# Fitting a helical minibinder to an archaeal HMA domain

A histidine sits on a loop of the target, just ahead of two closely spaced cysteines. The target is an archaeal HMA domain-containing protein, and the site spans this loop, the helix that follows and a second loop nearby. All structures and binding outcomes here come from computation, not measurement.

Target sequence: MKKLEFNVEGMHCRSCGMIIEENLKDIGVDKAEVSQEKGRVIVTFDESKVNPAQIRKAIEKDGYKIKK

Starting minibinder: SEMTEAIIRALLEEIKNESPETAIKIVRSWSETIYEIAKELEKRGKAARKIIKELIQALKIMHKIFLALEAELEAEKNN

In silico complex, binder last:
Amino acid sequence: MKKLEFNVEGMHCRSCGMIIEENLKDIGVDKAEVSQEKGRVIVTFDESKVNPAQIRKAIEKDGYKIKK
Amino acid sequence: SEMTEAIIRALLEEIKNESPETAIKIVRSWSETIYEIAKELEKRGKAARKIIKELIQALKIMHKIFLALEAELEAEKNN
């Protein structure tokens, strides 16, 4: 299992976290921890199932932007 | 899906004659309500997964509506 941390813009409400979590679940991520207040997403995943490029795409899918 | 479409149609009807500022508040309120329903259903485990996915799809569309309303409000400030 690996963890990645992302700073994400555009999370204006609690539903934003649920949207991002669902997109990450859909690609096979094991755990997603979303802090709407901090604009932070922490993803735990199995490298054999999902790669970081897929994770970034899932986070940005609905109009969110990753910083850095 | 029919549930997602029904939710969005009802929301659009409620905001159609409102200013962007008021419409944003309404969209935010609806998003919070849908979020709470989805969180409650998550306690039911996999039995409610299909309904939860429909609610999340509605939330995605509401987020897009929210972004469009923000852009409209910003454009009004530049006039």
């Amino acid at each position: 299992m690996k963890k990645l941390e992302f700073n994400v813009e555009g999370m204006h409400c609690r539903s934003c976290g649920m949207i991002i979590e669902e997109n990450l679940k859909d690609i096979g991520v094991d755990k997603a921890e979303v802090s709407q207040e901090k604009g932070r997403v922490i993803v735990t995943f199995d490298e054999s199932k999902v790669n970081p490029a897929q994770i970034r795409k899932a986070i940005e899918k609905d109009g969110y932007k990753i910083k850095k | 899906s029919e549930m997602t479409e029904a939710i969005i149609r009802a929301l659009l009807e409620e905001i159609k004659n409102e200013s962007p500022e008021t419409a944003i508040k309404i969209v935010r309120s609806w998003s919070e309500t849908i979020y709470e329903i989805a969180k409650e259903l998550e306690k039911r485990g996999k039995a409610a997964r299909k309904i939860i996915k429909e609610l999340i799809q509605a939330l995605k569309i509401m987020h897009k509506i929210f972004l469009a309303l923000e852009a409209e409000l910003e454009a009004e400030k530049n006039n």

The 79-residue binder uses its second helix to meet target Arg14, Ser15 and Met18. Its third helix runs along the target helix and reaches both loops. Each trial mutates the incumbent, meaning the best design so far.

## The histidine loop and the target helix

Trial 1 is R28T/F66Y. Binder Arg28, on helix 2, grazes target His12, while binder Phe66, on helix 3, rests against it. Does this pair bring about stronger predicted binding than the start?

Result: Yes, stronger binding is predicted, and this variant becomes the incumbent. Thr28 still grazes target His12, Tyr66 still rests on it, and binder His63 now joins them. Removing a positive charge or adding a hydroxyl may suit this polar loop, but neither mutation is tested alone.

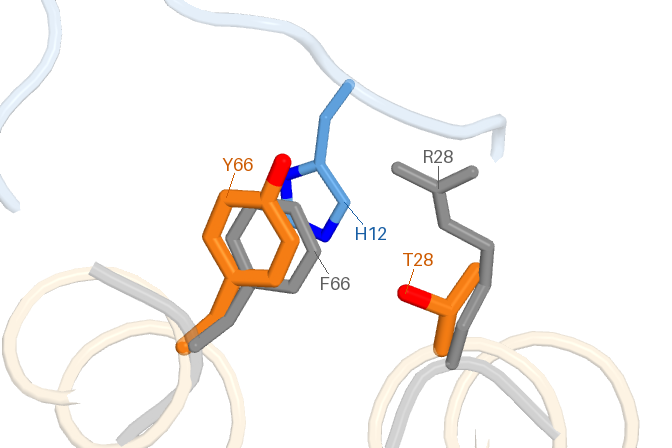
R28T/F66Y beside target His12, with old side chains gray, new ones orange and target residues blue. These views use one predicted model apiece and draw its polar contacts as dashes; the text goes by what most predictions agree on, which may be fewer bonds.

Trial 2 is E42M/K60L. Binder Glu42 brushes target Met18. Binder Lys60 lies against target Ile19, hydrogen-bonds to Asn23 and forms a salt bridge with Asp62, close to the target's like-charged Lys61. Would swapping the incumbent for this variant improve our hit?

Result: No, a large predicted setback. No reliable bound arrangement emerges. Leucine cannot replace the lysine's polar bonds, a plausible cause, though E42M may contribute.

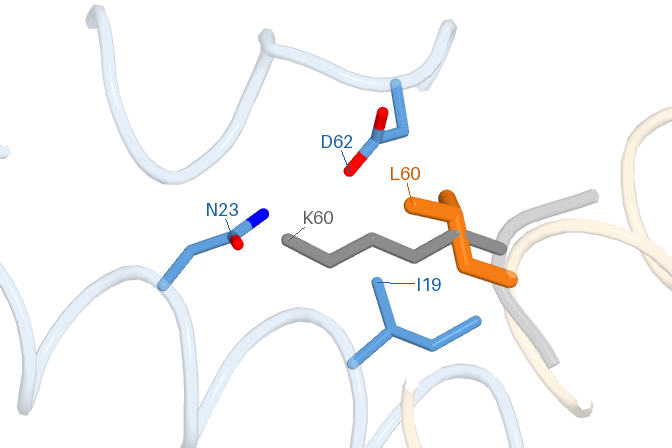
K60L with target Ile19, Asn23 and Asp62.

Trial 3 is R49Q/K60M, changing the same lysine along with binder Arg49, which pairs with target Glu22 near target Lys25. Does it hurt binding?

Result: Yes, it badly hurts predicted binding. Gln49 has no lasting contact, and Met60 lies against target Ile19, Glu22 and Asp62 without polar bonds. Packing apparently cannot make up for the lost charge pairing along this acidic stretch.

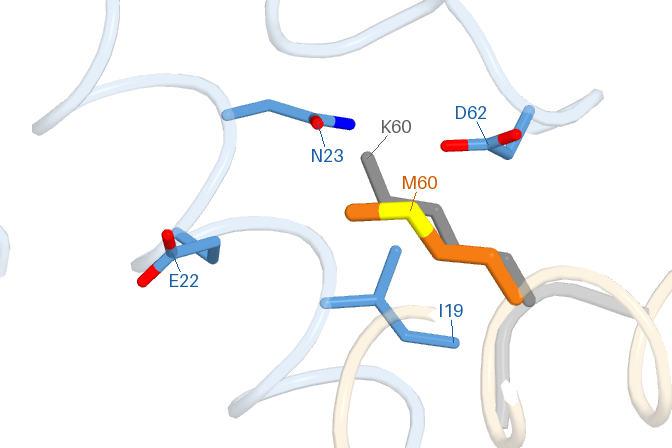
K60M with target Ile19, Glu22, Asn23 and Asp62.

## Around target Arg14 and Met18

Trial 4 is E32Y/K39T, both on helix 2. Binder Glu32 forms a salt bridge with target Arg14, and binder Lys39 leans on target Met18. Would you expect this to destabilise the complex?

Result: Yes, the complex is likely destabilised. Tyr32 lies against the arginine, binder Glu36 also loses its bridge to it, and Thr39 scarcely reaches the methionine. Both the missing charge pairs and the shorter reach could matter.

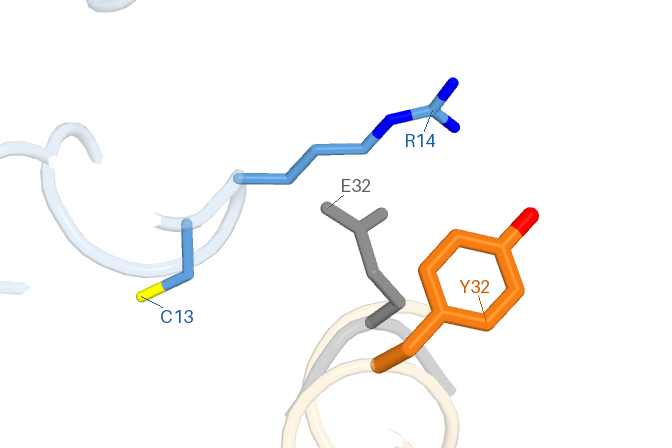
E32Y with target Cys13 and Arg14.

Trial 5 is E36D/A47G. Binder Glu36 pairs with target Arg14, while binder Ala47 has no regular partner on the target. Does predicted binding become stronger than the incumbent's?

Result: No; predicted binding roughly matches the incumbent, which stays. Asp36 keeps the salt bridge, and binder Glu32 settles against target Cys13. A shorter acid seems adequate here.

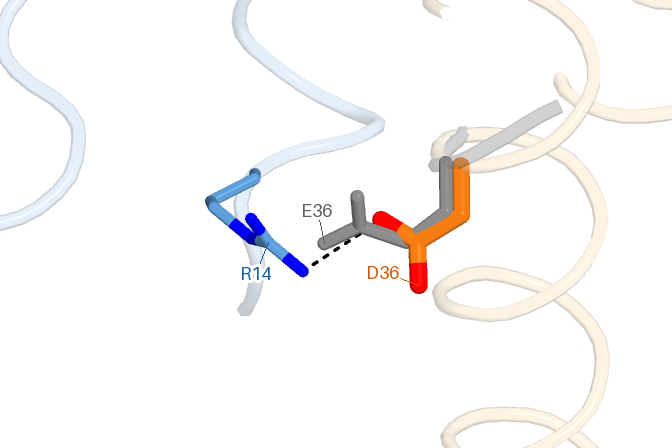
E36D with target Arg14.

Trial 6 is E32Q/I56D. Binder Glu32 pairs with target Arg14, and binder Ile56, on helix 3, nestles against target Met18 and Glu22. Would adopting this variant improve our hit?

Result: No, the prediction is a severe setback, with no dependable placement of the binder. Aspartate would put a negative charge beside a greasy methionine and another acid, while glutamine gives up a salt bridge. Either could be costly.

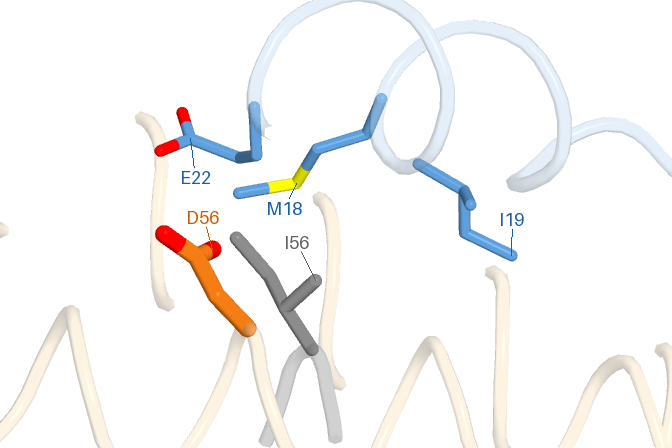
I56D with target Met18, Ile19 and Glu22.

## Along the binder's third helix

Trial 7 is E36D/L67M. It again shortens the binder acid paired with target Arg14, and changes binder Leu67, which makes no consistent target contact. Does it hurt binding?

Result: No, it helps predicted binding, and both mutations join the incumbent. Met67 reaches target Gly63 in the second loop, while Asp36 loses steady contact. Since E36D made little difference alongside A47G, the longer, flexible methionine is the likelier source of the gain.

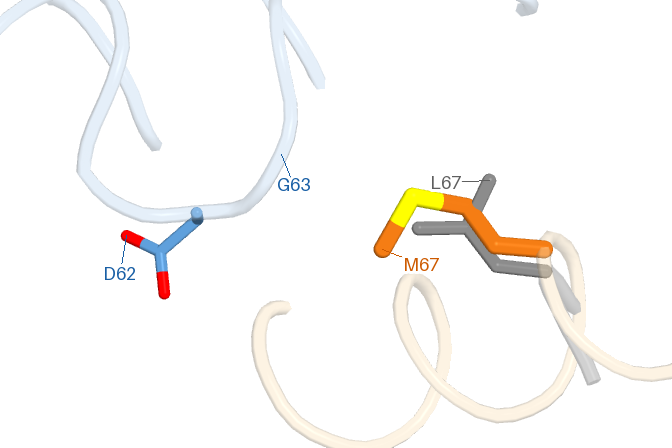
L67M with target Asp62 and Gly63.

Trial 8 is I56F/Y66K. Binder Ile56 sits against target Met18 and Glu22, and binder Tyr66 against target His12. Would you expect a less stable complex?

Result: Yes, it is likely far less stable, and the bound geometry is uncertain. Phenylalanine may be too bulky for the isoleucine's place, and lysine removes the ring that met the histidine.

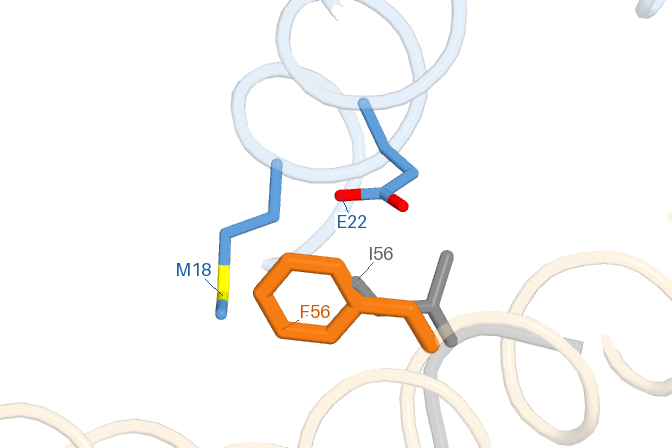
I56F with target Met18 and Glu22.

Trial 9 is I56R/M67L, replacing the same isoleucine and the binder methionine that covers target Gly63. Does this bring about stronger binding?

Result: No, predicted binding weakens sharply, and the model cannot place the binder convincingly. Restoring leucine probably forfeits the loop contact. Arginine could in principle pair with target Glu22, but its size and charge may fit poorly beside Met18.

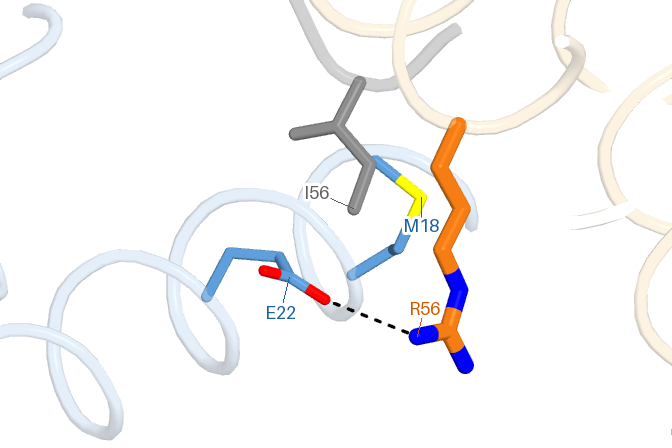
I56R with target Met18 and Glu22.

## The middle of the interface

Trial 10 is Y35F/I56N. Binder Tyr35, on helix 2, lies across target Arg14, Ser15 and Met18, and binder Ile56 meets target Met18 and Glu22. Would this variant improve on the incumbent?

Result: No, a predicted setback. Phe35 and Asn56 keep those partners, but binder Lys39 leaves target Met18, and binder Glu42 comes near the like-charged target Glu22. Polar asparagine may cover the methionine less well, though the lost hydroxyl could also count.

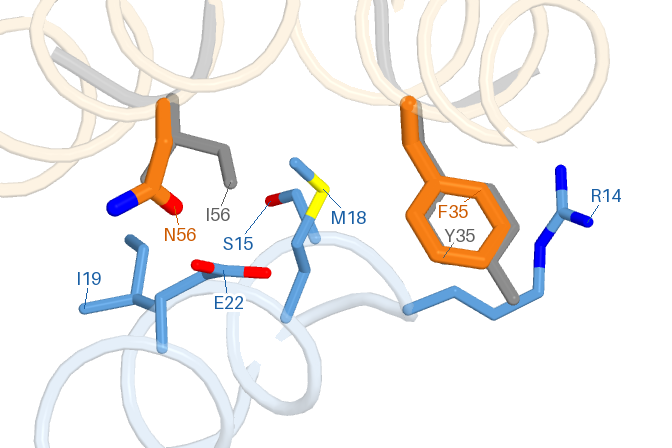
Y35F/I56N with target Arg14, Ser15, Met18, Ile19 and Glu22.

Trial 11 is A38Y/H63S. Binder Ala38 touches target Met18, and binder His63 fits against target His12 and Tyr64. Does the pair hurt binding?

Result: Yes, computed binding suffers greatly. Tyr38 still meets target Met18, and Ser63 hydrogen-bonds to target Tyr64 but lets go of His12. Binder Leu59 and Met67 gain packing, yet binder Lys39 loses the methionine and binder Lys53 loses its salt bridges to target Glu22 and Asp26. Adding bulk at one spot while removing it at another may shift the helices.

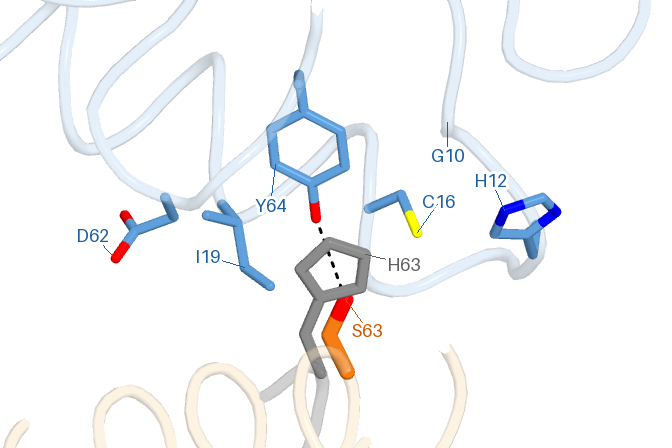
H63S with target His12, Cys16, Tyr64 and their neighbours.

Trial 12 is S31G/Y35W. Binder Ser31 skims target Cys13 and Ser15, while binder Tyr35 covers target Arg14, Ser15 and Met18. Would you expect this to destabilise the complex?

Result: Yes, probably by a wide margin. Gly31 skims only target Ser15. Trp35 stays on target Arg14 and Ser15 and hydrogen-bonds to the arginine's backbone, but leaves Met18. Binder Lys60 loses its salt bridge and binder Met67 its loop contact. The larger ring may displace the binder, and glycine may loosen its helix.

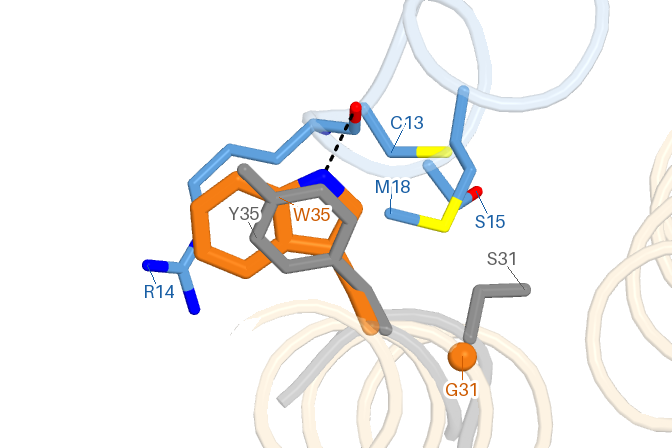
S31G/Y35W with target Cys13, Arg14, Ser15 and Met18.

## The two target loops

Trial 13 is I34V/M67E. Binder Ile34 has no steady hold on the target, and binder Met67 rests on target Gly63. Does stronger binding follow?

Result: No, modelled binding weakens. Val34 remains out of contact, and Glu67 only brushes target Asp62 and Gly63. An acid is probably unwelcome beside that aspartate, although valine could also alter the binder's own packing.

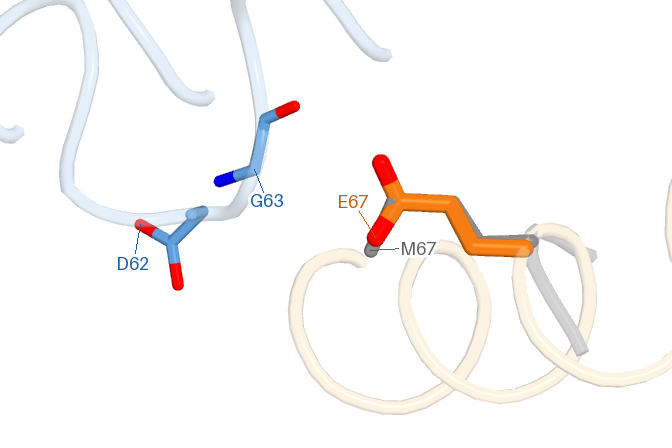
M67E with target Asp62 and Gly63.

Trial 14 is Y35E/H63F. Binder Tyr35 spans target Arg14, Ser15 and Met18, and binder His63 links target His12 and Tyr64. Would switching to this variant improve our hit?

Result: No, a major setback is predicted. Glu35 bridges to target Arg14 and keeps Met18 but loses Ser15. Phe63 meets target Cys13, Cys16 and Tyr64, while binder Glu32 gains packing against the arginine. However, binder Tyr66 and Met67 come away from their loops, which may outweigh the new contacts.

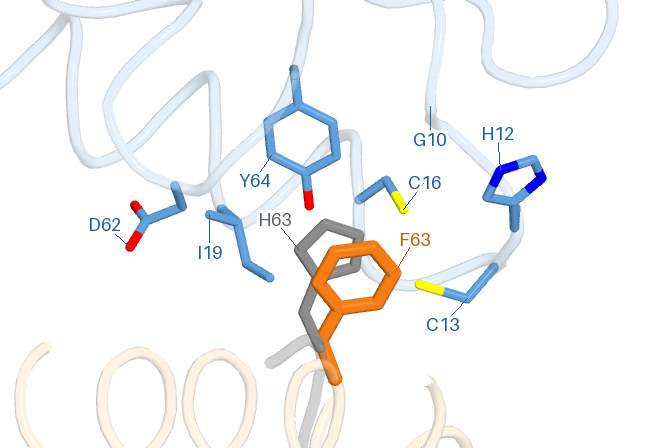
H63F with target His12, Cys13, Cys16, Tyr64 and nearby residues.

Trial 15 is K53Y/H63W. It changes the same binder histidine along with binder Lys53, the partner of target Glu22 and Asp26. Does it hurt binding?

Result: Yes, predicted binding is much worse, and no trustworthy complex emerges. Tyrosine cannot supply the lysine's charge, and tryptophan may crowd the space between the loops.

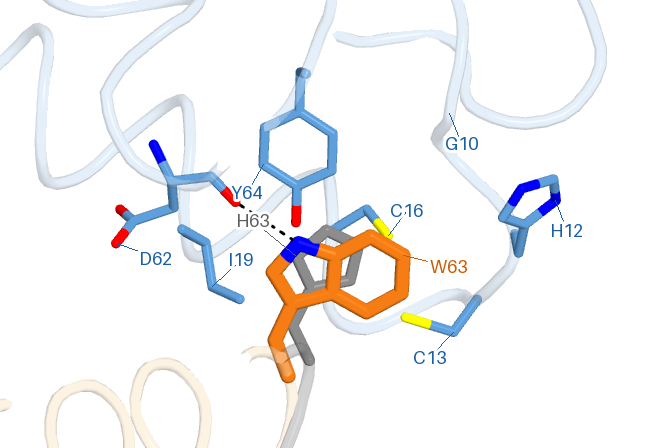
H63W with target His12, Cys13, Cys16, Tyr64 and surrounding residues.

Trial 16 is I56N/H63V, altering the binder's contacts with target Met18 and Glu22 on the helix, and His12 and Tyr64 on the loops. Would you expect the complex to lose stability?

Result: Yes, a large loss is likely, and the binder's position is unresolved. I56N cost less when paired with Y35F, suggesting that valine, perhaps too short to span the loops, adds damage.

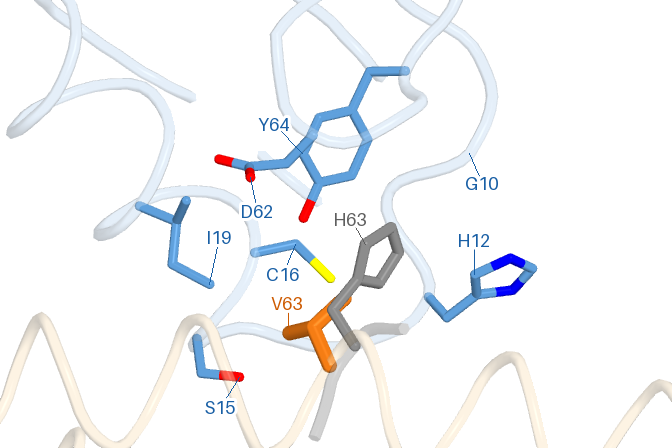
H63V with target His12, Ser15, Cys16, Tyr64 and their neighbours.

Trial 17 is T28F/Y66L. Binder Thr28 lightly touches target His12 and Cys13, and binder Tyr66 leans on that histidine. Does this bring about stronger binding than the incumbent's?

Result: No, predicted binding falls steeply. Phe28 merely grazes target Cys13, and Leu66 has no lasting contact. Losing the ring against target His12 is a likely reason, though the added bulk at binder position 28 may share the blame.

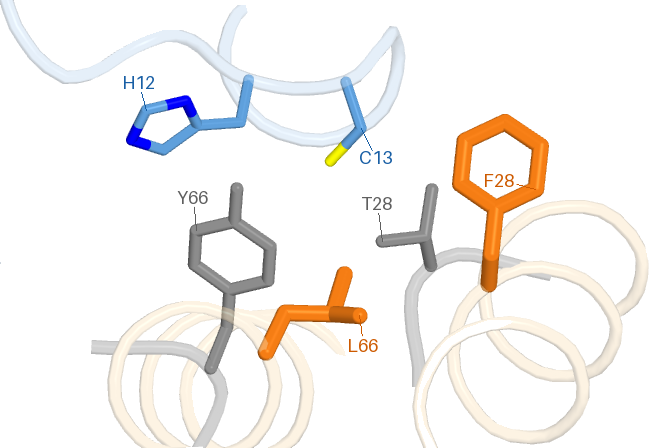
T28F/Y66L with target His12 and Cys13.

## The whole interface

The best design comes from trial 7. It carries R28T/E36D/F66Y/L67M, has a confidently modelled interface and is predicted to bind far better than the start.

Final sequence: SEMTEAIIRALLEEIKNESPETAIKIVTSWSETIYDIAKELEKRGKAARKIIKELIQALKIMHKIYMALEAELEAEKNN

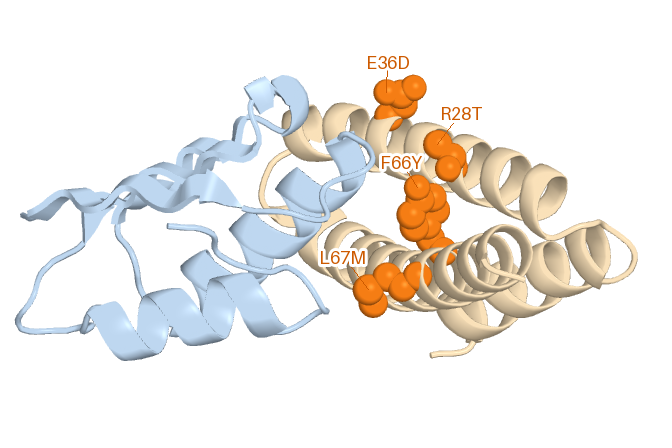
The final complex, with the target pale blue, the binder pale orange and side chains that differ from the start as orange spheres.

Because mutations come in pairs, each position's preferences are inferred. At the centre, the predictions favor close, largely nonpolar cover for target Met18 and Ile19, supplied by binder Tyr35, Ala38, Ile56, Leu59 and the stalk of Lys39. Every variant replacing Tyr35 or Ile56 fares worse, whether the substitute is aromatic, polar or charged.

Around that centre, they favor complementary polar groups: binder Lys53 for target Glu22 and Asp26, and binder Lys60 for target Asn23 and Asp62. Binder Glu32 is best kept beside target Arg14, whose backbone it hydrogen-bonds in the final model, while position 36 accepts either acid.

At the loops, they favor binder His63 between target His12 and Tyr64, an aromatic ring at binder position 66 against His12, and methionine at binder position 67 over target Gly63. They disfavor adding bulk at the centre, stripping the charge from the bridging lysines, or gaining a new contact at the cost of the hold on either loop.